The target is a bacterial HMA domain-containing protein.

Target sequence (residues written without a prefix): MKKMLYSIAYFVSVLVVMSCGKEVKTEKAIVKIPTSICGECANTIKTAVMKLDGIKNVDVNTDTKLAMIEFIPASVKVSEIEDAIVMSGYGANDKAANKEAFEKLPDCCRKEEK

Starting antibody Fv (heavy chain H: and light chain L:, each numbered sequentially): VH: QVQLQQSGAEVKKPGESLKISCKGSGYSSTDIVIGWVRQMPGKGLEWMGIILDGLDFTRYSPSFQGQVTISADKSISTAYMQWSSLKASDTAMYYCAREDYRKPSGGVILLQYAFDIWGQGTMVTVSS VL: DIQMTQSPSTLSASVGDRVTITCRASQSISNSPAWYQQKPGKAPKLLIYQGDTLQSGVPSRFSGSESGTEFTLTISSLQPDDFATYYCQQDSGFTITFGQGTKLEIK

The predicted pose of the binder on its target:
């Protein structure tokens, strides 16, 4: 009974938010990722950025080498998005990739082969 | 106040080249975020392409890829659309339109996913 | 490519009416659409962006909503200035498409 009461209250709260929610104001950051050259690169970048609170969507295009990130500016800053990409092993705008993370990337995402 | 001023109406013959312009004023930045939209007589709006000059990025609608060239000169805040060889089917009104943006240190942030400022249009008539 | 199909193509209404125009996306879209008003001989004017946010200077009788892949523009009490053609627009990774338009005419 106690657990069922909590479940009903939680369910009602979720439904009210989903039913009455206004779209939260979002912006789209366009981030240059010069070393994003394959689909696995794109997945790694997307995964890293999606861990941040306030990310609504991430689209990484390996042909244009741009990531398009829809985000809630009240929740996350572009600098934090850039840092997440850097720590996953890729350069982001003017920030250089973290070297240790870069060296763990798949071969298609590294250019250090002999 | 941001404004877009397009070049004047053009009357051309098939096979001639043409370059039309879209000059912005009232900007706090020289970066260009301009889309181009065609409207054929009595028809709806068709997106042709967009240029984000600060990112060296141009994207065309699949329907217009290879048909036109979109370019910009940020030193004079001007975007261009260019045909190498006009066809009668190019007869239309051509609008340029701006998307609102911010520019952090190395990227571009788009604010609306929409065109908030439009040029007055350039009518292009191509006939024998 | 994502197609945006507007309905109706033409709508006749009287001043004071509540008017609803719909736009249906051919698949799920990541960004909620924008809505434009265009009068004859004039450039389009942005009314609503991100699905339901009014552009500055747009009267509050205009509103937007969405359900799944269906997006709606509503004019709560039609005014004489509102007789125009209306377009929806989506943007998916800079692959931008417009609906075909809805002409709102005086009944």
């Amino acid at each position: 009974m106690k657990k069922m009461l909590y479940s009903i209250a939680y369910f009602v709260s979720v439904l009210v938010v989903m039913s009455c929610g206004k779209e939260v104001k979002t912006e789209k950051a366009i981030v240059k990722i010069p070393t994003s050259i394959c689909g696995e690169c794109a997945n790694t970048i997307k995964t890293a950025v999606m861990k941040l609170d306030g990310i609504k969507n991430v689209d990484v295009n390996t042909d244009t080498k741009l990531a398009m990130i829809e985000f809630i500016p009240a929740s996350v800053k572009v600098s934090e998005i850039e840092d997440a990409i850097v720590m996953s092993g890729y350069g982001a705008n003017d920030k250089a990739a973290n070297k240790e993370a870069f060296e763990k990337l798949p071969d298609c995402c590294r250019k250090e082969e002999k | 106040q941001v404004q877009l001023q397009q070049s004047g109406a053009e009357v051309k013959k098939p096979g001639e080249s043409l370059k039309i312009s879209c000059k912005g004023s009232g900007y706090s930045s020289t970066d260009i975020v301009i889309g181009w939209v065609r409207q054929m007589p009595g028809k709806g709006l068709e997106w042709m392409g967009i240029i984000l000059d600060g990112l060296d990025f141009t994207r065309y609608s699949p329907s217009f890829q290879g048909q036109v060239t979109i370019s910009a000169d940020k030193s004079i805040s001007t975007a261009y659309m260019q045909w190498s060889s006009l066809k009668a089917s190019d007869t239309a009104m051509y609008y340029c339109a701006r998307e609102d943006y911010r520019k952090p240190s190395g990227g571009v942030i788009l604010l609306q996913y929409a065109f908030d400022i439009w040029g007055q249009g350039t009518m292009v008539t191509v006939s024998s | 490519d994502i197609q945006m199909t507007q309905s109706p193509s033409t709508l006749s209404a009287s001043v004071g009416d509540r008017v609803t125009i719909t736009c249906r996306a051919s698949q799920s879209i990541s960004n909620s659409p924008a809505w434009y008003q265009q009068k004859p001989g004039k450039a389009p004017k942005l009314l609503i962006y991100q699905g339901d946010t009014l552009q500055s200077g747009v009267p509050s009788r205009f509103s937007g909503s969405e359900s799944g892949t269906e997006f709606t523009l509503t004019i709560s009490s039609l005014q004489p200035d509102d007789f125009a053609t209306y377009y929806c627009q989506q943007d998916s990774g800079f692959t931008i498409t417009f609906g075909q338009g809805t002409k709102l005419e005086i009944k």

All structures here are computed models, and every binding outcome is a prediction drawn from them, not a measurement.

The first candidate combines H:L52N, L:Q50Y and L:F94V. In the starting design, the first incumbent, H:L52 rests against I30, L:Q50 hydrogen-bonds to the T26 backbone, and L:F94 lies on M68. Swap in these substitutions and the Fv ends up a far weaker predicted binder. No reliable pose emerges, so new contacts cannot be read. Reduced hydrophobic contact and a lost hydrogen bond are both plausible causes.

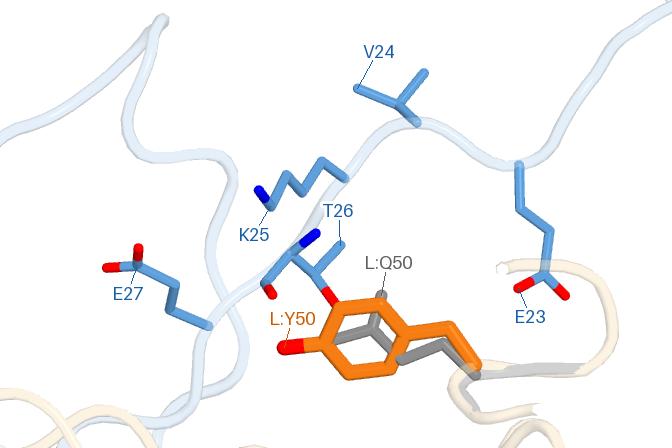
L:Q50Y laid onto the earlier pose beside E23 through E27, with the old side chain gray, the new one orange and target residues blue. Dashes in these pictures mark polar contacts in a single prediction; only those that persist from model to model count as bonds in the text.

Next come H:S105D, L:N31H and L:D52E. H:S105 grazes D94, L:N31 grazes E70, and L:D52 has no lasting partner. Bearing these substitutions, the Fv is predicted to bind with about unchanged strength. H:D105 and L:H31 remain peripheral, while L:E52 reaches E23, an acid offering it no charge attraction. The incumbent stays.

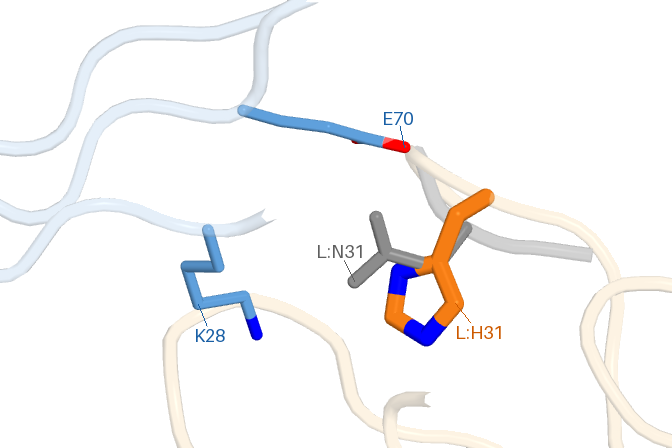
L:N31H near K28 and E70, with the old binder laid onto the new pose.

H:V108I, L:S30K and L:G93I follow. H:V108, in CDR-H3, pairs its backbone with that of I30; L:S30 brushes E70, and L:G93 is free. Computed for this set: essentially unaltered binding. The backbone bond survives, L:K30 meets D59, and L:I93 meets D59, N61 and L66. However, the pose shifts and H:L110 loses its backbone bond to K28. Gains and losses probably cancel, and the set is not kept.

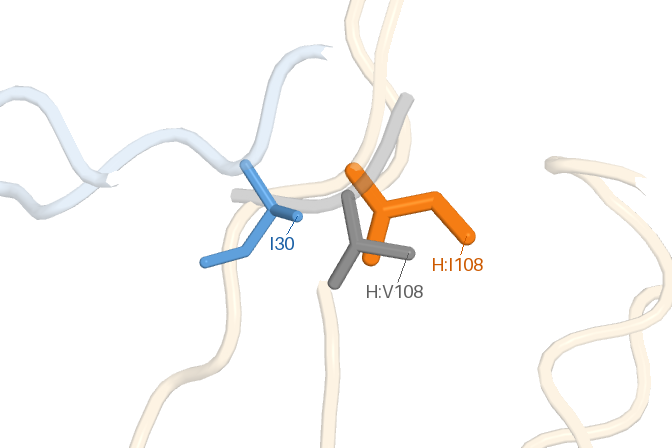
H:V108I beside target I30.

The next candidate alters CDR-H3 with H:G107V, H:I109V and H:Q112E. H:G107 skims I30 and N93, H:I109 sits against E27, A29, F71 and V78, and H:Q112 has no steady contact. What happens to predicted binding is that it goes up, making this the incumbent. H:V107 now contacts V78 and N93, H:V109 keeps its other partners but releases V78, and H:E112 grazes K25. L:D91 and L:G93 gain backbone hydrogen bonds, although H:Y113 loses its bond to T26. The valines may share the hydrophobic surface more comfortably, but no substitution is tested alone.

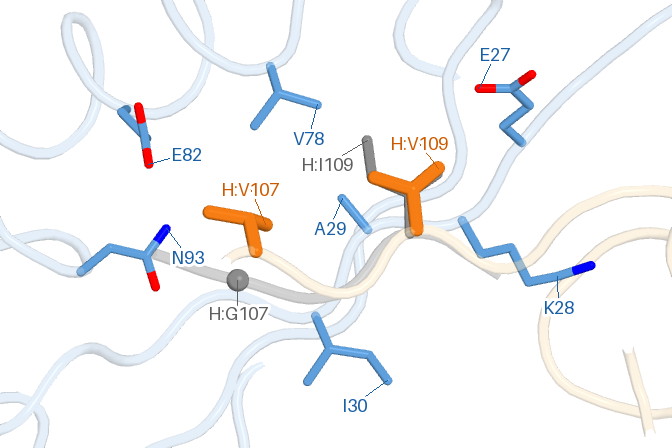
H:I109V and H:G107V among E27 through I30, V78, E82 and N93.

Now consider H:L110F, H:Y113W and L:F94E. In the incumbent, H:L110 pairs with the K28 backbone, H:Y113 has no stable partner, and CDR-L3 residue L:F94 covers a broad patch including K28, D59, M68 and E70. Swap these in and the Fv ends up a much weaker binder in the model, so they are dropped. H:F110 contacts K28 and I30, and H:W113 hydrogen-bonds to T26, but L:E94 only grazes D59. A carboxylate probably suits neither the greasy M68 nor the neighboring acids.

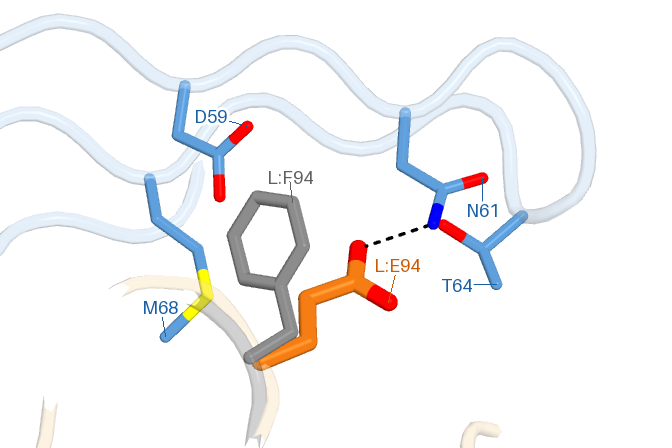
L:F94E near D59, N61, T64 and M68, with the old binder laid onto the new pose.

H:L110T and H:Y113H revisit those heavy-chain positions, together with L:S30G, which removes a serine that touches T26 and hydrogen-bonds to E70. Bearing these substitutions, the Fv is expected to bind less strongly, and the incumbent stands. H:T110 keeps the backbone bond and H:H113 bonds to T26, but L:G30 only skims K56, and L:G93 loses its backbone bonds. Either the smaller, more polar H:T110 or the rearranged light-chain contacts could be responsible.

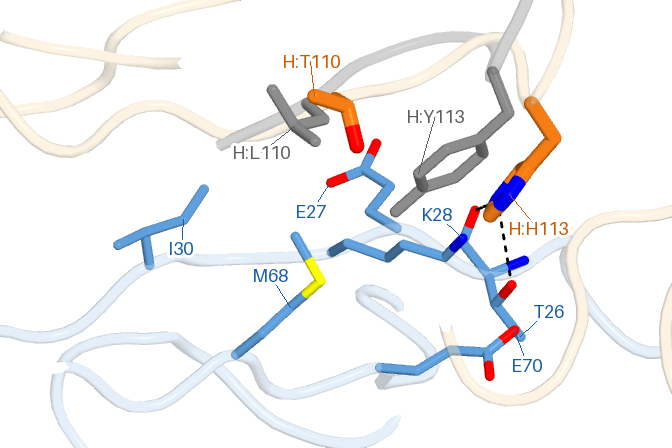
H:Y113H and H:L110T beside T26, E27, K28, I30, M68 and E70.

Another candidate joins H:V108I, H:L110F and H:Y113W, replacing the residues backbone-paired with I30 and K28 and the unengaged tyrosine. Computed for this combination: binding about level with the incumbent, which stays. Both backbone pairings persist, H:F110 lies against K28 and I30, and H:W113 against K28. The two aromatics therefore appear tolerable, pointing to L:F94E as the likely cause of the earlier large loss, although H:V108I also differs between those candidates.

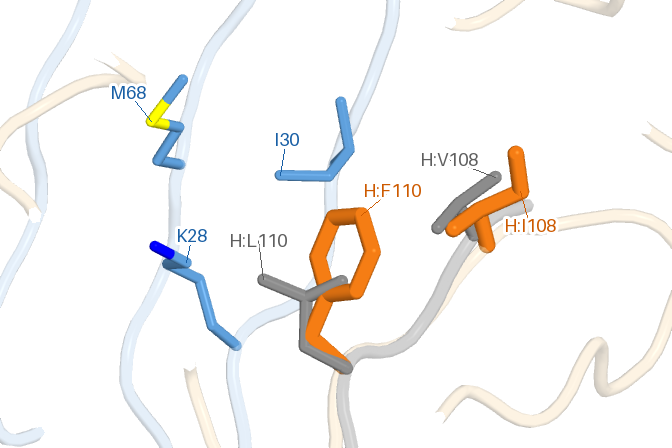
H:L110F and H:V108I near K28, I30 and M68.

H:L110N, H:L111R and L:N31G come next. H:L110 holds the K28 backbone, H:L111 brushes E27, and L:N31 hydrogen-bonds to T26. What happens to predicted binding is that it drops sharply, and the set is discarded. The model finds no trustworthy pose. Making two adjacent leucines polar may unsettle the loop's fit against the target strand, and glycine cannot replace the asparagine's side-chain bonding.

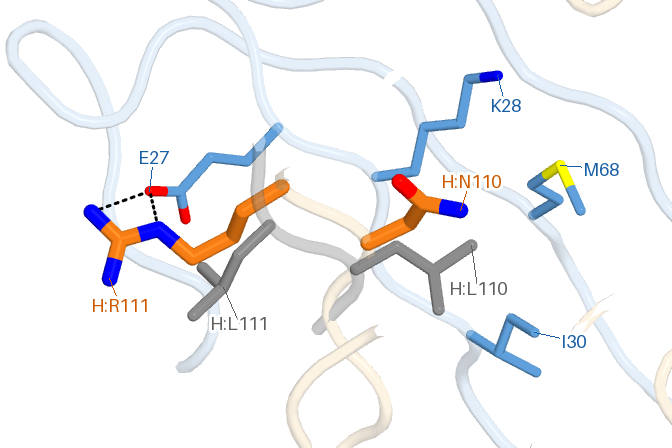
H:L110N and H:L111R near E27, K28, I30 and M68.

The following candidate carries H:P104V, L:G93D and L:I96W. H:P104 and L:I96 have no steady target contact, while L:G93 makes backbone hydrogen bonds to K28 and E70. Swap in this trio and the Fv ends up a stronger predicted binder, and the new incumbent. H:V104 settles on V78, L:D93 grazes N61, and L:W96 stays clear of the target; L:N31 loses its bonds to T26. Extra hydrophobic contact at V78 is a plausible gain, though the light-chain changes could also help by reshaping CDR-L3.

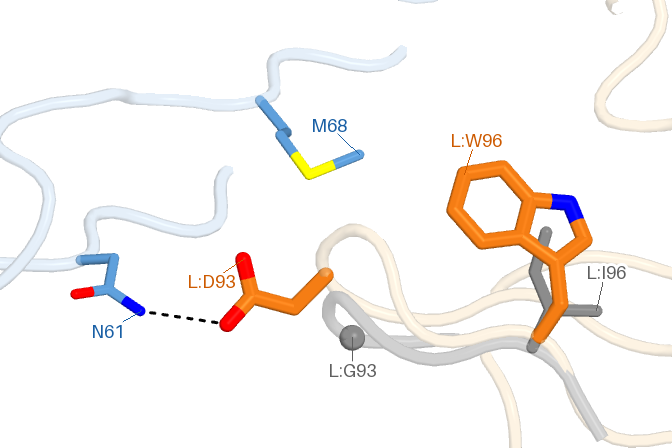
L:G93D and L:I96W near N61 and M68, with the old binder laid onto the new pose.

H:F57T, H:V104I and L:T53V are tried next. H:F57, in CDR-H2, spans T64 and L66, H:V104 rests on V78, and L:T53 skims K25. Bearing these substitutions, the Fv probably binds less strongly, though the prediction is uncertain, and they are not adopted. H:T57 reaches only L66, H:I104 contacts V78 only faintly, and L:V53 has no partner. Thinner packing would explain a loss.

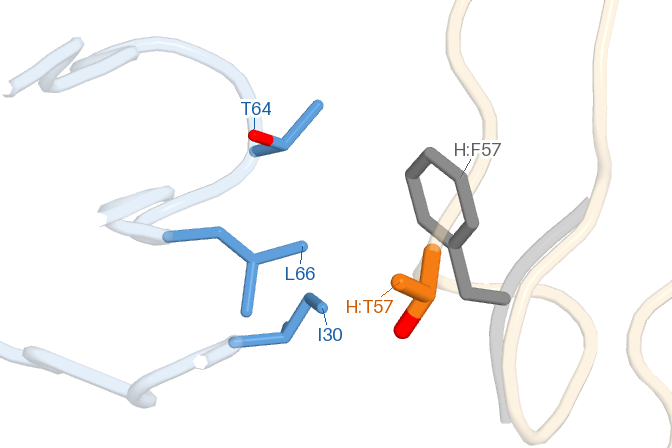
H:F57T beside I30, T64 and L66.

Then come H:R102K, L:S30G and L:F94I. H:R102 forms a salt bridge with E27, L:S30 now touches N57, and L:F94 covers L66 and M68. Computed for these substitutions: tighter binding, so the candidate becomes the incumbent. H:K102 preserves the salt bridge, L:G30 grazes E70, and L:I94 adds I30 to the L66 and M68 contacts. A branched hydrophobe may fit this patch well, though the credit cannot be separated. L:S30G has now accompanied both a loss and a gain, so its own effect is unclear.

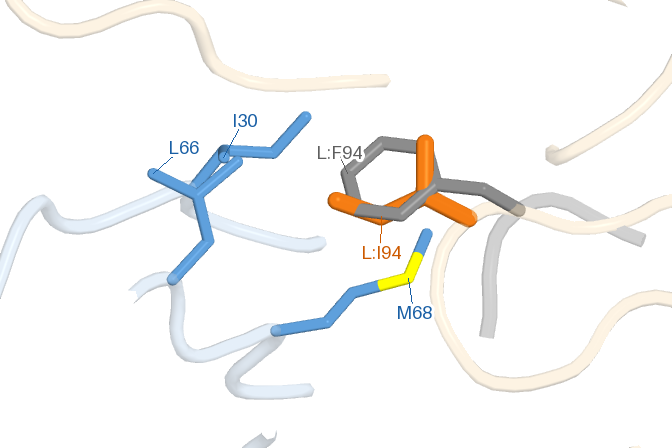
L:F94I against I30, L66 and M68.

The next set is H:T58I, L:N31S and L:S32K. L:N31 now only brushes K28 and E70, and the other two have no steady contact. What happens to predicted binding is that it stays roughly put, as does the incumbent. None of the new side chains engages the target, which probably explains the indifference.

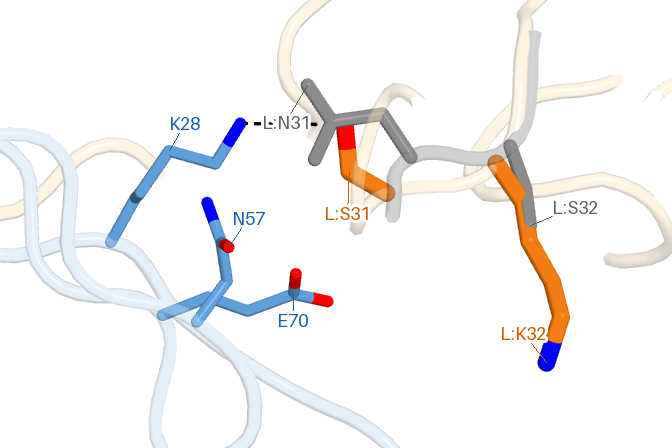
L:N31S and L:S32K near K28, N57 and E70.

H:R59Y, H:L110E and L:T53W follow. H:R59 skims N61 and T64, H:L110 pairs with the K28 backbone and leans on I30, and L:T53 grazes K25. Swap them in and the Fv ends up a far weaker modeled binder, so the incumbent remains. Yet H:Y59 contacts T64, L:W53 contacts K22, E23 and K25, and H:E110 keeps the leucine's partners. Meanwhile L:D91 loses its salt bridge to K28, and L:D93 its hydrogen bond to N61. Those losses, and the cost of placing a charge against I30, may outweigh the added contact.

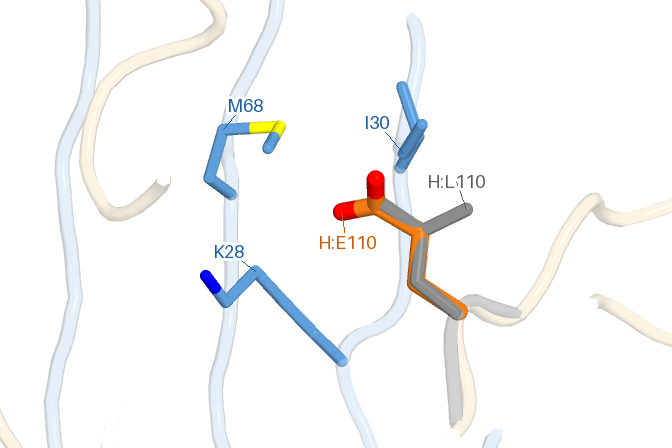
H:L110E beside K28, I30 and M68.

Another candidate makes H:V109I, L:Y49E and L:S92L. H:V109 sits against E27, A29 and F71, framework residue L:Y49 brushes K25, and L:S92 brushes D59. Bearing these substitutions, the Fv is predicted to bind less strongly and is set aside. H:I109 regains V78 and L:E49 forms a salt bridge with K25, while L:L92 touches nothing steadily. But H:V104 loses V78, L:Q50 loses a bond to T26, and L:E66 approaches the like-charged E23. The larger isoleucine may crowd H:V104 away, trading one contact for another.

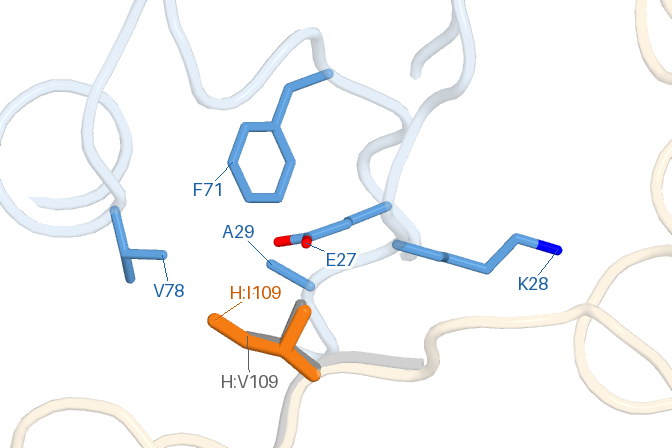
H:V109I among E27, K28, A29, F71 and V78.

H:L52Y, H:V107K and H:L110H change residues on hydrophobic surfaces: H:L52 grazes I30, H:V107 rests on V78, and H:L110 contacts I30 while pairing with K28. Computed for this set: much weaker binding, leaving the incumbent in place. No dependable pose is found. A charge at V78 and bulkier, more polar groups near I30 are plausible causes, though they cannot be told apart.

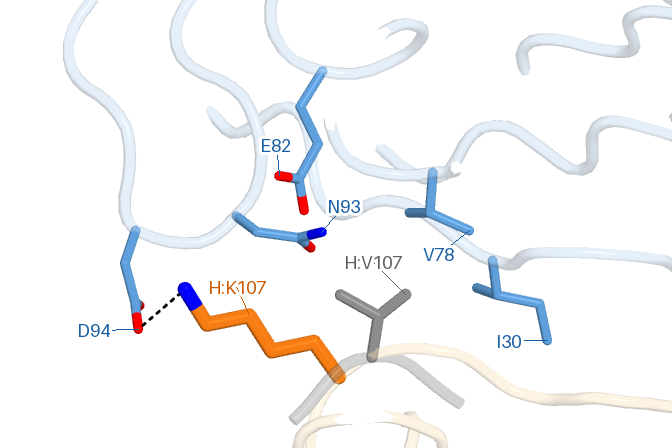
H:V107K near I30, V78, E82, N93 and D94.

Consider H:Y113M, L:G30L and L:Y49M. In this incumbent, H:Y113 hydrogen-bonds to T26 and the E27 backbone while lying against E27, K28 and E70. L:G30 skims E70, and L:Y49 skims K25. What happens to predicted binding is that it falls steeply, and the set is rejected. H:M113 still touches E27 and K28 but loses the hydrogen bonds, L:L30 meets K56, and L:M49 is unengaged. The pose shifts, costing L:Q50 its bond to the T26 backbone. Losing the tyrosine's ring and hydroxyl is a likely contributor, and added bulk at L:30 may be another.

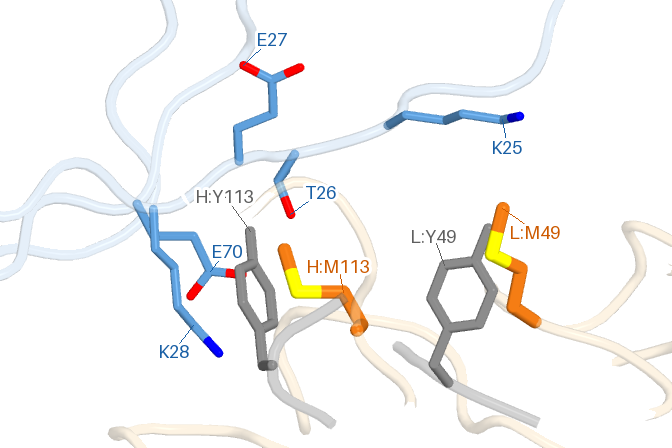
H:Y113M and L:Y49M beside K25 through K28 and E70.

The best design overall carries H:R102K, H:P104V, H:G107V, H:I109V, H:Q112E, L:S30G, L:G93D, L:F94I and L:I96W. It is predicted to bind far more strongly than the starting Fv, with a confidently modeled interface.

Its sequence: VH: QVQLQQSGAEVKKPGESLKISCKGSGYSSTDIVIGWVRQMPGKGLEWMGIILDGLDFTRYSPSFQGQVTISADKSISTAYMQWSSLKASDTAMYYCAREDYKKVSGVVVLLEYAFDIWGQGTMVTVSS VL: DIQMTQSPSTLSASVGDRVTITCRASQSIGNSPAWYQQKPGKAPKLLIYQGDTLQSGVPSRFSGSESGTEFTLTISSLQPDDFATYYCQQDSDITWTFGQGTKLEIK

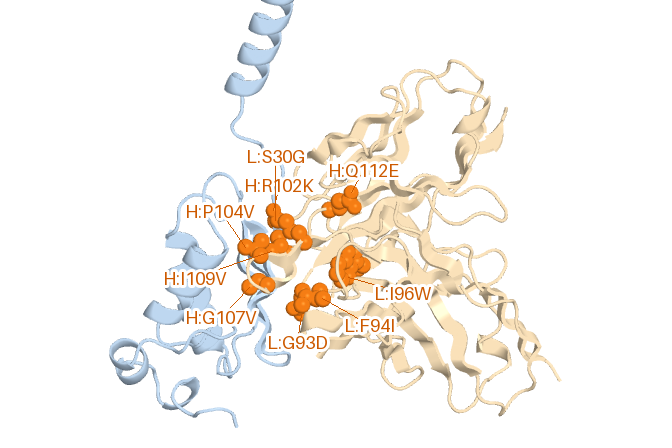
The whole final complex, with the target pale blue, the binder pale orange and side chains that differ from the start as orange spheres.

The predictions favor a CDR-H3 that runs along the target strand, with H:V108 and H:L110 pairing their backbones with I30 and K28. H:110 appears to need a hydrophobic side chain: leucine serves and phenylalanine is tolerated, whereas every candidate with a polar or charged residue there is predicted to bind worse. Compact valines suit the neighboring surface, with H:V104 and H:V107 on V78 and H:V109 against A29 and F71. The patch formed by I30, L66 and M68 favors isoleucine or phenylalanine at L:94, with H:L55 and H:F57 packing alongside.

Around these surfaces, the models favor a positive charge at H:102 for E27, the acid L:D91 for K28, and hydrogen bonds to T26 from L:Q50 and an aromatic H:Y113. They disfavor charges on the hydrophobic patches, particularly an acid at L:94, and new peripheral contacts bought at the expense of established ones. Because substitutions are always made in groups, these preferences are inferences from the whole series.